# Changes to a minibinder against a bacterial cyclophilin-like domain

The target is a bacterial cyclophilin-like domain-containing protein.

Target sequence: MRISVSGNGKKILFDLNDSSAALDLYNQLPLTINVKNFSTNEKVFYPPESLNVKNTPMANAKKGTLAYYAPWADVVMFYDHFGKGSGLYELGEAVSGKELIESLSGIIEIEKVEK

Starting binder sequence: MSIVVQMLQSFVEKVQEEMSKRTLSDEITEVLNDIIRAVKRAVAHGGKFPPNALKHLKERIDKFNEITKTNTEDVEKVRELIRKLKKIIQ

The two are predicted to dock like this:
Amino acid sequence: MRISVSGNGKKILFDLNDSSAALDLYNQLPLTINVKNFSTNEKVFYPPESLNVKNTPMANAKKGTLAYYAPWADVVMFYDHFGKGSGLYELGEAVSGKELIESLSGIIEIEKVEK
Amino acid sequence: MSIVVQMLQSFVEKVQEEMSKRTLSDEITEVLNDIIRAVKRAVAHGGKFPPNALKHLKERIDKFNEITKTNTEDVEKVRELIRKLKKIIQ
Repeated sequence: MRISVSGNGKKILFDLNDSSAALDLYNQLPLTINVKNFSTNEKVFYPPESLNVKNTPMANAKKGTLAYYAPWADVVMFYDHFGKGSGLYELGEAVSGKELIESLSGIIEIEKVEK
Repeated sequence: MSIVVQMLQSFVEKVQEEMSKRTLSDEITEVLNDIIRAVKRAVAHGGKFPPNALKHLKERIDKFNEITKTNTEDVEKVRELIRKLKKIIQ
């Protein structure tokens, strides 16, 4: 499964893993949604439905990691190192455009991509 | 900014400052980072915790208290900050 995240003239491609949570995100697409910056390493958005983390590996987050923070039900695009944390699950990784994540702002479009 | 948001923001800043002053075990560092992450989300959302987020935060606080109950001087200021956090979220 591949997705695109587009906003303010930028486009990032992520490959999703085969986890339950990644499939739940994929099945909610397309999304038009606000992205927010969090801390110094995260761009986050809140999918309309929470993701089921059954069979979903814990994240070890780095620049380009796509993750899900289950306690707050937000999807996280990492643009710097984080590592591991309780409640943080891996959904996939950027295959192009990871350097553009940090500058994402405002309304983004999240879409399925045919490989 | 509400008083609860200000108190939570102050907690994050003070815990991060105390962590930078000392060498903590990987286990303590991980639990403190989990607590900080949970509190930073609440700061971003007006000082409110959804039920699942609050439950998760309380479990991480309990873990911190468990793993540090035999440690005294290296973590005492952090323990004080955690006690204040518990009062804020009660």

None of these binders has been made or assayed, so every structure and every effect on binding is a computed prediction.

## N52V

The first candidate, N52V in helix 3 of the binder, comes out level with the starting design. The asparagine only grazes target P71, and valine does the same. Trading an amide for a small hydrophobic group seems to matter little at such a marginal contact, and the starting design remains the baseline.

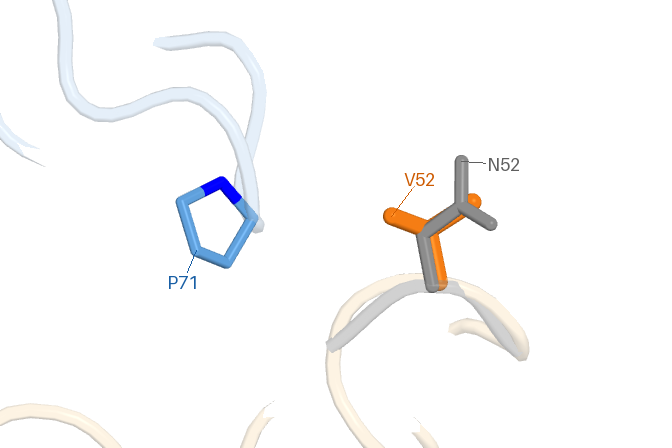
N52V beside target P71, with the old side chain in gray, the new one in orange and the target in blue. Only one of the repeated predictions is pictured each time, with dashes for its possible hydrogen bonds; the discussion ignores those that don't recur across predictions.

## N52H

At the same position, N52H is disfavored by the calculation. Histidine makes no more of target P71 than asparagine does, and next door, binder A53 loses its backbone-to-backbone hydrogen bond with that proline. The ring may shift how this part of helix 3 sits, so that the cost appears at a neighbor.

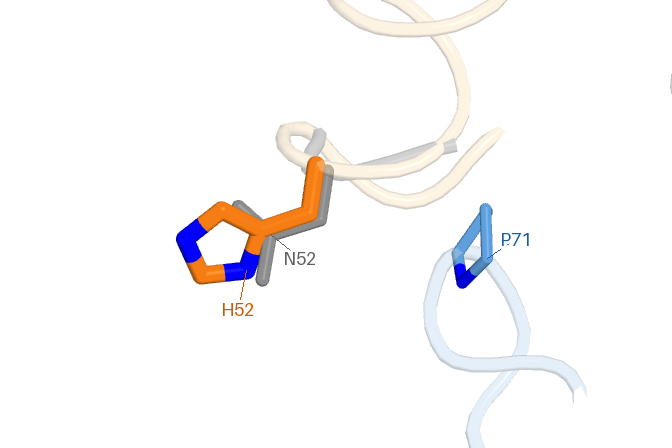
The N52H change, shown with target P71.

## H56Q

Further along helix 3, H56Q is strongly disfavored. Binder H56 rests against target P71 and S86 and forms a hydrogen bond with the serine. With glutamine, the binder cannot be placed reliably, so there are no new contacts to inspect. Glutamine can also donate and accept hydrogen bonds, which suggests that the flat, rigid ring supplies something a flexible amide cannot.

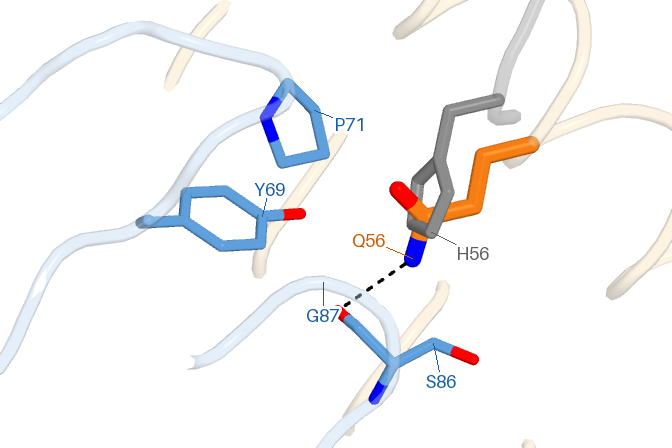
H56Q among target residues Y69, P71, S86 and G87.

## I35M

The calculation is indifferent to I35M, in helix 2. Neither isoleucine nor methionine keeps up a contact with the target, and the binder apparently accommodates either hydrophobic side chain. The change is not carried forward.

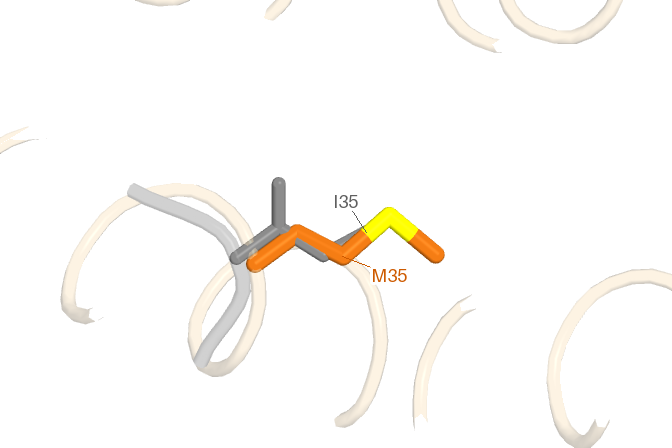
I35M, with no target residue near enough to be drawn.

## R37E

Reversing a charge in helix 2 with R37E leaves the prediction about where it was. Binder R37 forms a salt bridge with target E42 and lies against target Y69 and F82. Glutamate keeps the F82 contact but puts a negative charge near E42, while binder R41 gains packing against target D74.

One would expect a penalty for turning attraction into repulsion. Its absence suggests that this salt bridge is worth little overall, or that the added packing compensates. The baseline keeps R37.

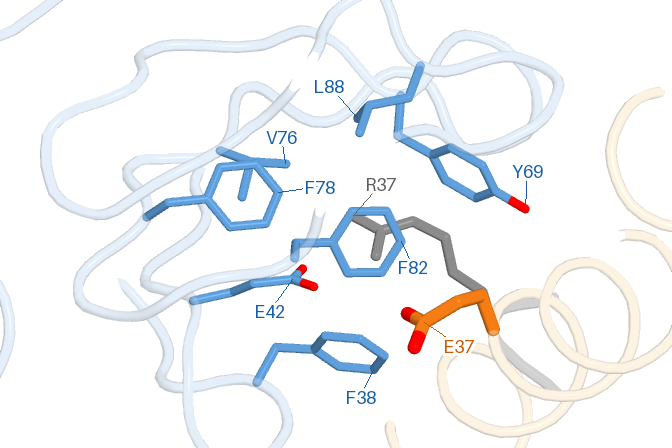
R37E and the surrounding target residues, including F38, E42, Y69 and F82.

## A53V

A53V, in helix 3, is disfavored relative to the baseline. Binder A53 sits against target W72 while its backbone hydrogen bonds to the backbone of target P71. Valine still meets W72, but the bond to P71 is gone, and a new one from the backbone of binder A38 to target W72 does not rescue the candidate. The larger side chain probably hinders the close approach of the two main chains.

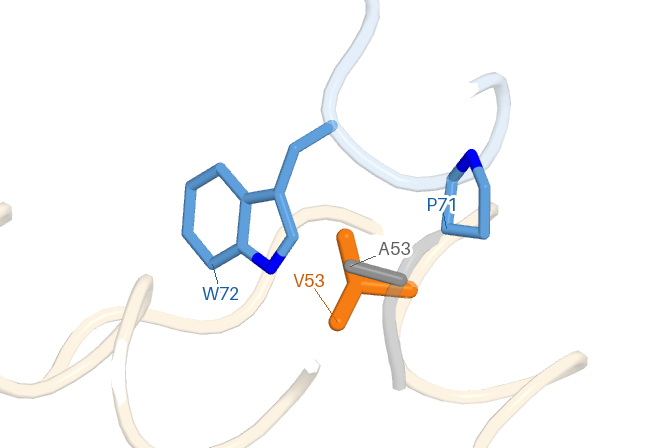
A53V next to target P71 and W72.

## A53T

The calculation strongly disfavors A53T. In place of alanine's close fit against target P71 and W72, it finds no dependable arrangement of the complex. Threonine branches at the beta carbon as valine does, so crowding is again plausible. Its hydroxyl may add a cost for burying a polar group, though there are no contacts to confirm this.

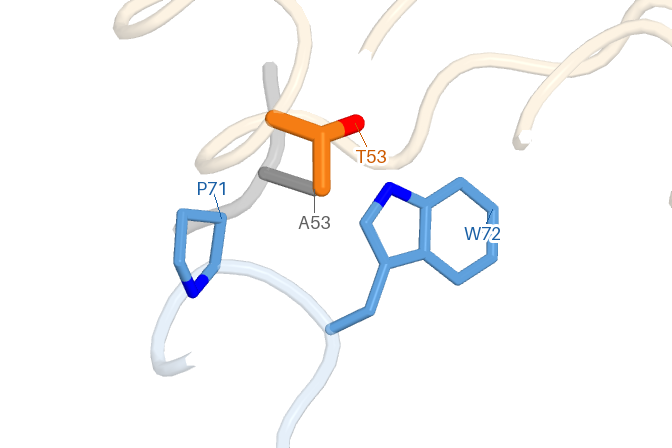
Target P71 and W72 alongside the A53T change.

## H45L

In the loop after helix 2, H45L is disfavored. Binder H45 contacts target Y46 and W72 and hydrogen bonds to the tyrosine. Leucine retains only the contact with W72. It has no polar side-chain atoms to offer Y46, and hydrophobic contact with the tryptophan alone appears to be a poor substitute.

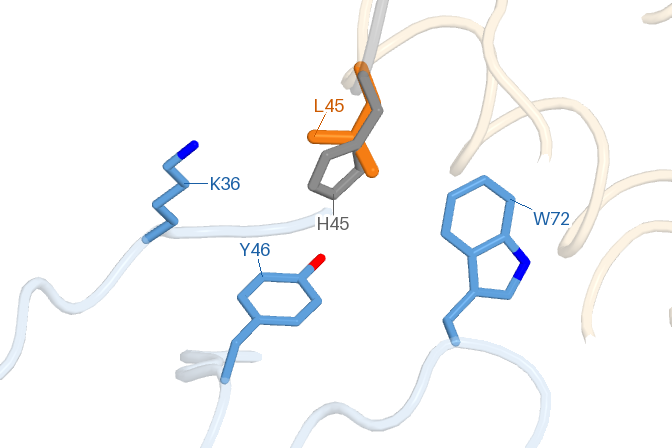
H45L with target K36, Y46 and W72.

## R37G

Removing a side chain with R37G is disfavored by the calculation. The salt bridge to target E42 and the packing against target Y69 and F82 disappear, leaving a faint contact with target F38. Binder H56 does gain a hydrogen bond to the backbone of target S86.

Since glutamate is tolerated here, the loss probably has more to do with side-chain bulk than with positive charge. Glycine also tends to destabilize helices, which could contribute.

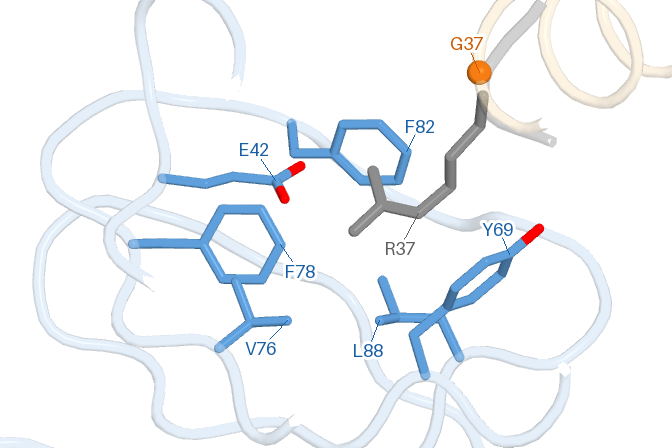
R37G facing a target patch that includes E42, Y69 and F82.

## D34S

D34S, earlier in helix 2, is heavily disfavored. Binder D34 leans on target S86 and hydrogen bonds to its backbone, whereas serine hardly reaches that residue. A carboxylate is a good acceptor for a backbone NH, and the shorter hydroxyl side chain seems unable to hold this target loop in the same way.

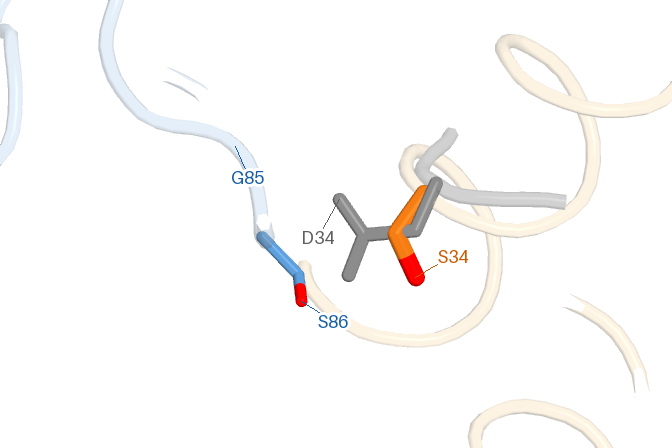
D34S near target G85 and S86.

## R41H

R41H, in helix 2, is favored by the calculation. Binder R41 lies among target F38, Y69 and W72 and forms salt bridges with target E42 and D74. Histidine keeps the aromatic contacts and replaces the salt bridges with a hydrogen bond to D74. Nearby, binder R37 loses contact with target F82.

A compact ring may suit these aromatic surroundings better than a long, charged side chain that must shed water and give up flexibility. This candidate becomes the baseline, and R41H is carried forward.

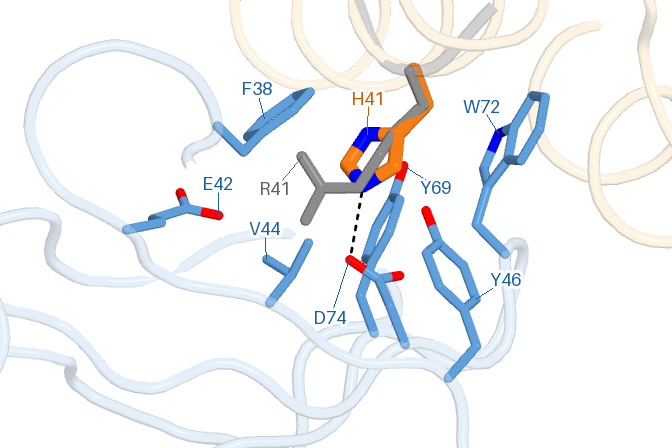
R41H amid target residues including F38, E42, Y69, W72 and D74.

## F49L

Against the new baseline, the loop change F49L is disfavored. Both phenylalanine and leucine contact target W72, so the differences lie elsewhere: binder A42 loses its contact with W72, and binder A53 gains packing against target P71. The phenylalanine may help shape the binder around the tryptophan, but the contacts do not settle the cause.

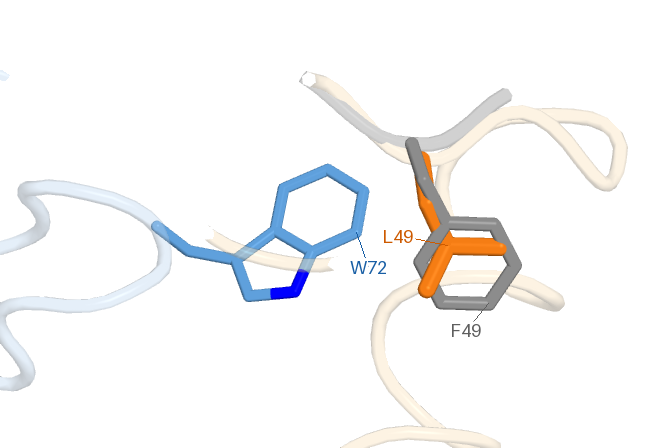
F49L beside target W72.

## V4T

V4T, in helix 1, is neither favored nor disfavored. Valine has no persistent contact with the target, and the similarly shaped threonine makes none either. The added hydroxyl appears to be of little consequence here, and the baseline keeps V4.

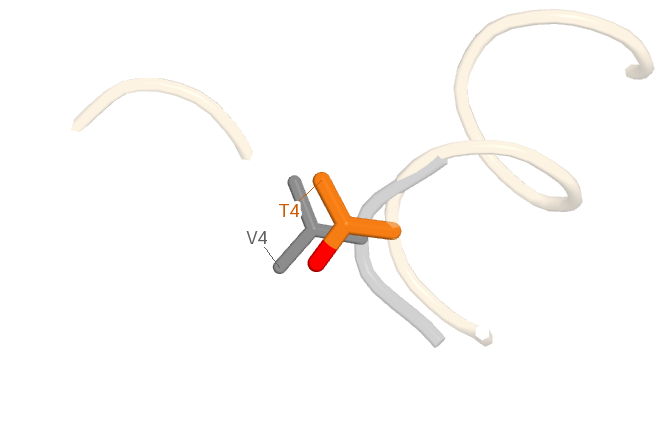
The V4T change, with no target residue in drawing range.

## H45D

The calculation disfavors H45D. Histidine's hydrogen bond to target Y46 and its packing against target Y46 and W72 give way to a glancing contact with W72, although binder A53 gains packing against target P71. Leucine and aspartate both lose Y46, so neither hydrophobicity nor polarity alone seems sufficient. Histidine probably suits the site because it combines a ring face with a well-placed hydrogen-bonding nitrogen.

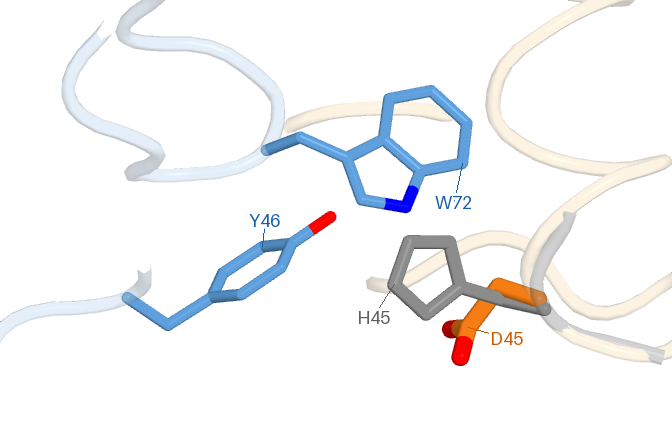
H45D with target Y46 and W72.

## A38W

Placing tryptophan in helix 2 with A38W is strongly disfavored. Binder A38 only brushes target Y69 and W72, which might look like room to grow, yet the tryptophan candidate yields no trustworthy model of the complex. The likely explanation is that the gap is much too small for an indole. Light contact need not mean a large cavity.

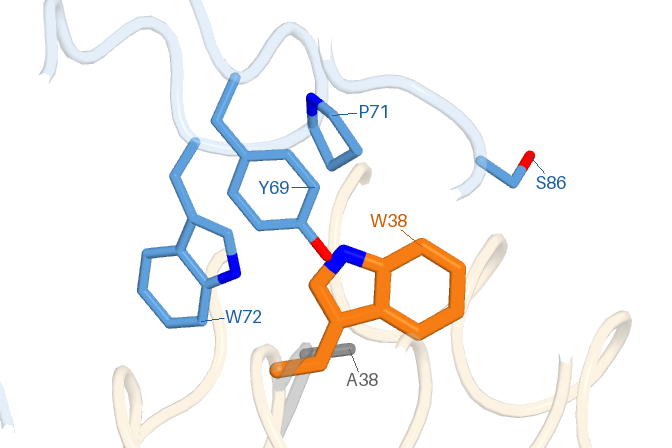
A38W among target Y69, P71, W72 and S86.

## A53L

A53L is disfavored by a wide margin. Leucine contacts target P71 and W72, but alanine's backbone hydrogen bond to P71 is lost. The disturbance also spreads: binder A42 and F49 lose contact with W72, and binder H56 loses its hydrogen bond to target S86. A new hydrogen bond from binder H45 to W72 does not make up the difference.

Valine, threonine and leucine all fare worse than alanine here, consistent with extra bulk wedging the surfaces apart.

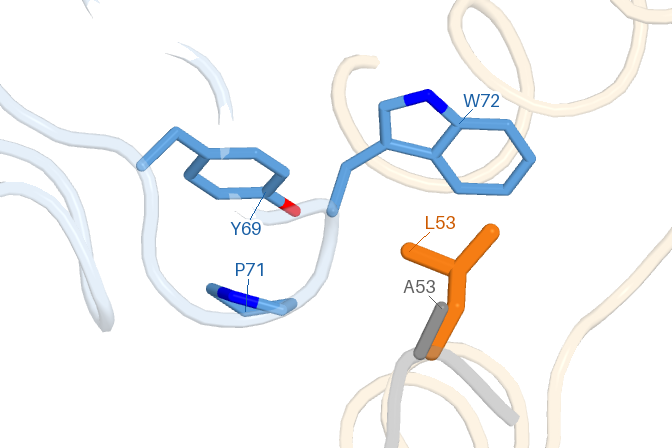
A53L with target Y69, P71 and W72.

## R37Y

The calculation favors R37Y over the baseline. There, binder R37 has its salt bridge to target E42 and lies against target Y69. Tyrosine spreads across target F38, E42, Y69 and F82 and hydrogen bonds to E42. The gain comes despite losses elsewhere: binder K40 leaves target F38, binder F49 leaves target W72, and binder H41 gives up its hydrogen bond to target D74.

Taken with glutamate and glycine, this suggests that covering the aromatic patch matters more than charge at position 37. Tyrosine offers a broad ring while still giving E42 a polar partner, and the change is kept.

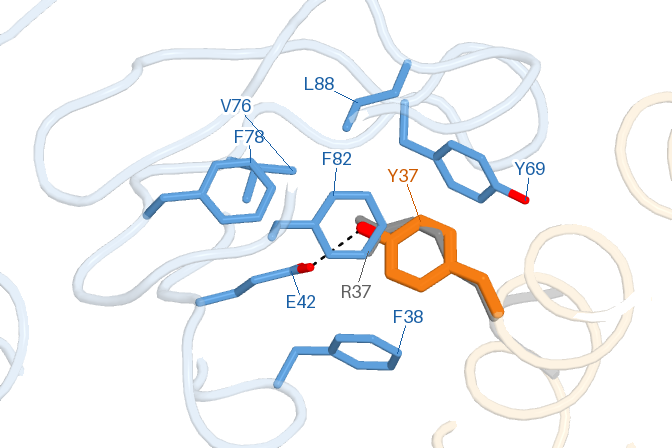
R37Y with nearby target residues, including F38, E42, Y69 and F82.

## R37Y/R41H and what the target asks of a binder

The best design overall is R37Y/R41H, which the calculation strongly favors over the starting design and models with a confident interface.

Final binder sequence: MSIVVQMLQSFVEKVQEEMSKRTLSDEITEVLNDIIYAVKHAVAHGGKFPPNALKHLKERIDKFNEITKTNTEDVEKVRELIRKLKKIIQ

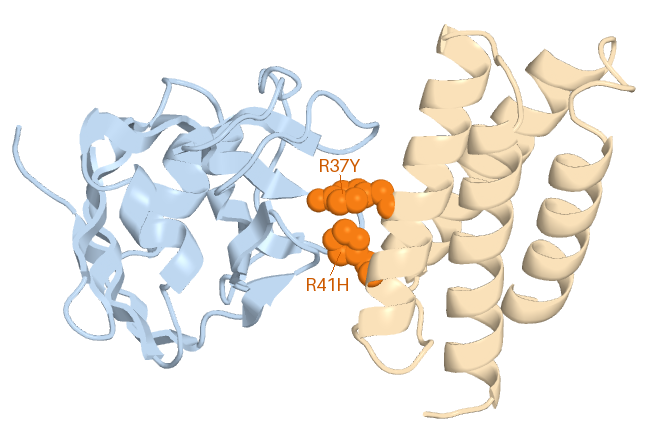
The whole final complex, with the target in pale blue, the binder in pale orange and the R37Y/R41H side chains as orange spheres.

The predictions favor rings with polar groups on the binder's helix 2, facing the target's aromatic residues. Binder Y37 covers target F38, Y69 and F82 while hydrogen bonding to target E42, and binder H41 sits among target F38, Y69 and W72. Salt bridges to the target's acidic residues appear dispensable at both positions.

Around this center, they favor keeping specific hydrogen bonds. Binder D34 and H56 both bond to the backbone of target S86, with H56 also bonding to its side chain and contacting target Y69 and P71. Binder H45 bonds to target Y46 and rests against target W72. Aspartate at 34 and histidine at 45 and 56 are preferred to every replacement tried.

Where the chains come close, the predictions favor small residues: alanine at binder position 53, whose backbone bonds to target P71, and alanine over tryptophan at binder position 38. Binder A42 and P50 against target W72, binder A44 against target F38 and binder R60 against target S86 complete the interface, though no candidate varies them.

The changes to avoid, by these predictions, are added bulk at binder positions 38 and 53, glycine at 37, and substitutions that give up the hydrogen bonds or rings at 34, 45 and 56. F49L and N52H are also disfavored, a reminder that a change can leave its own contacts intact while disturbing those of its neighbors.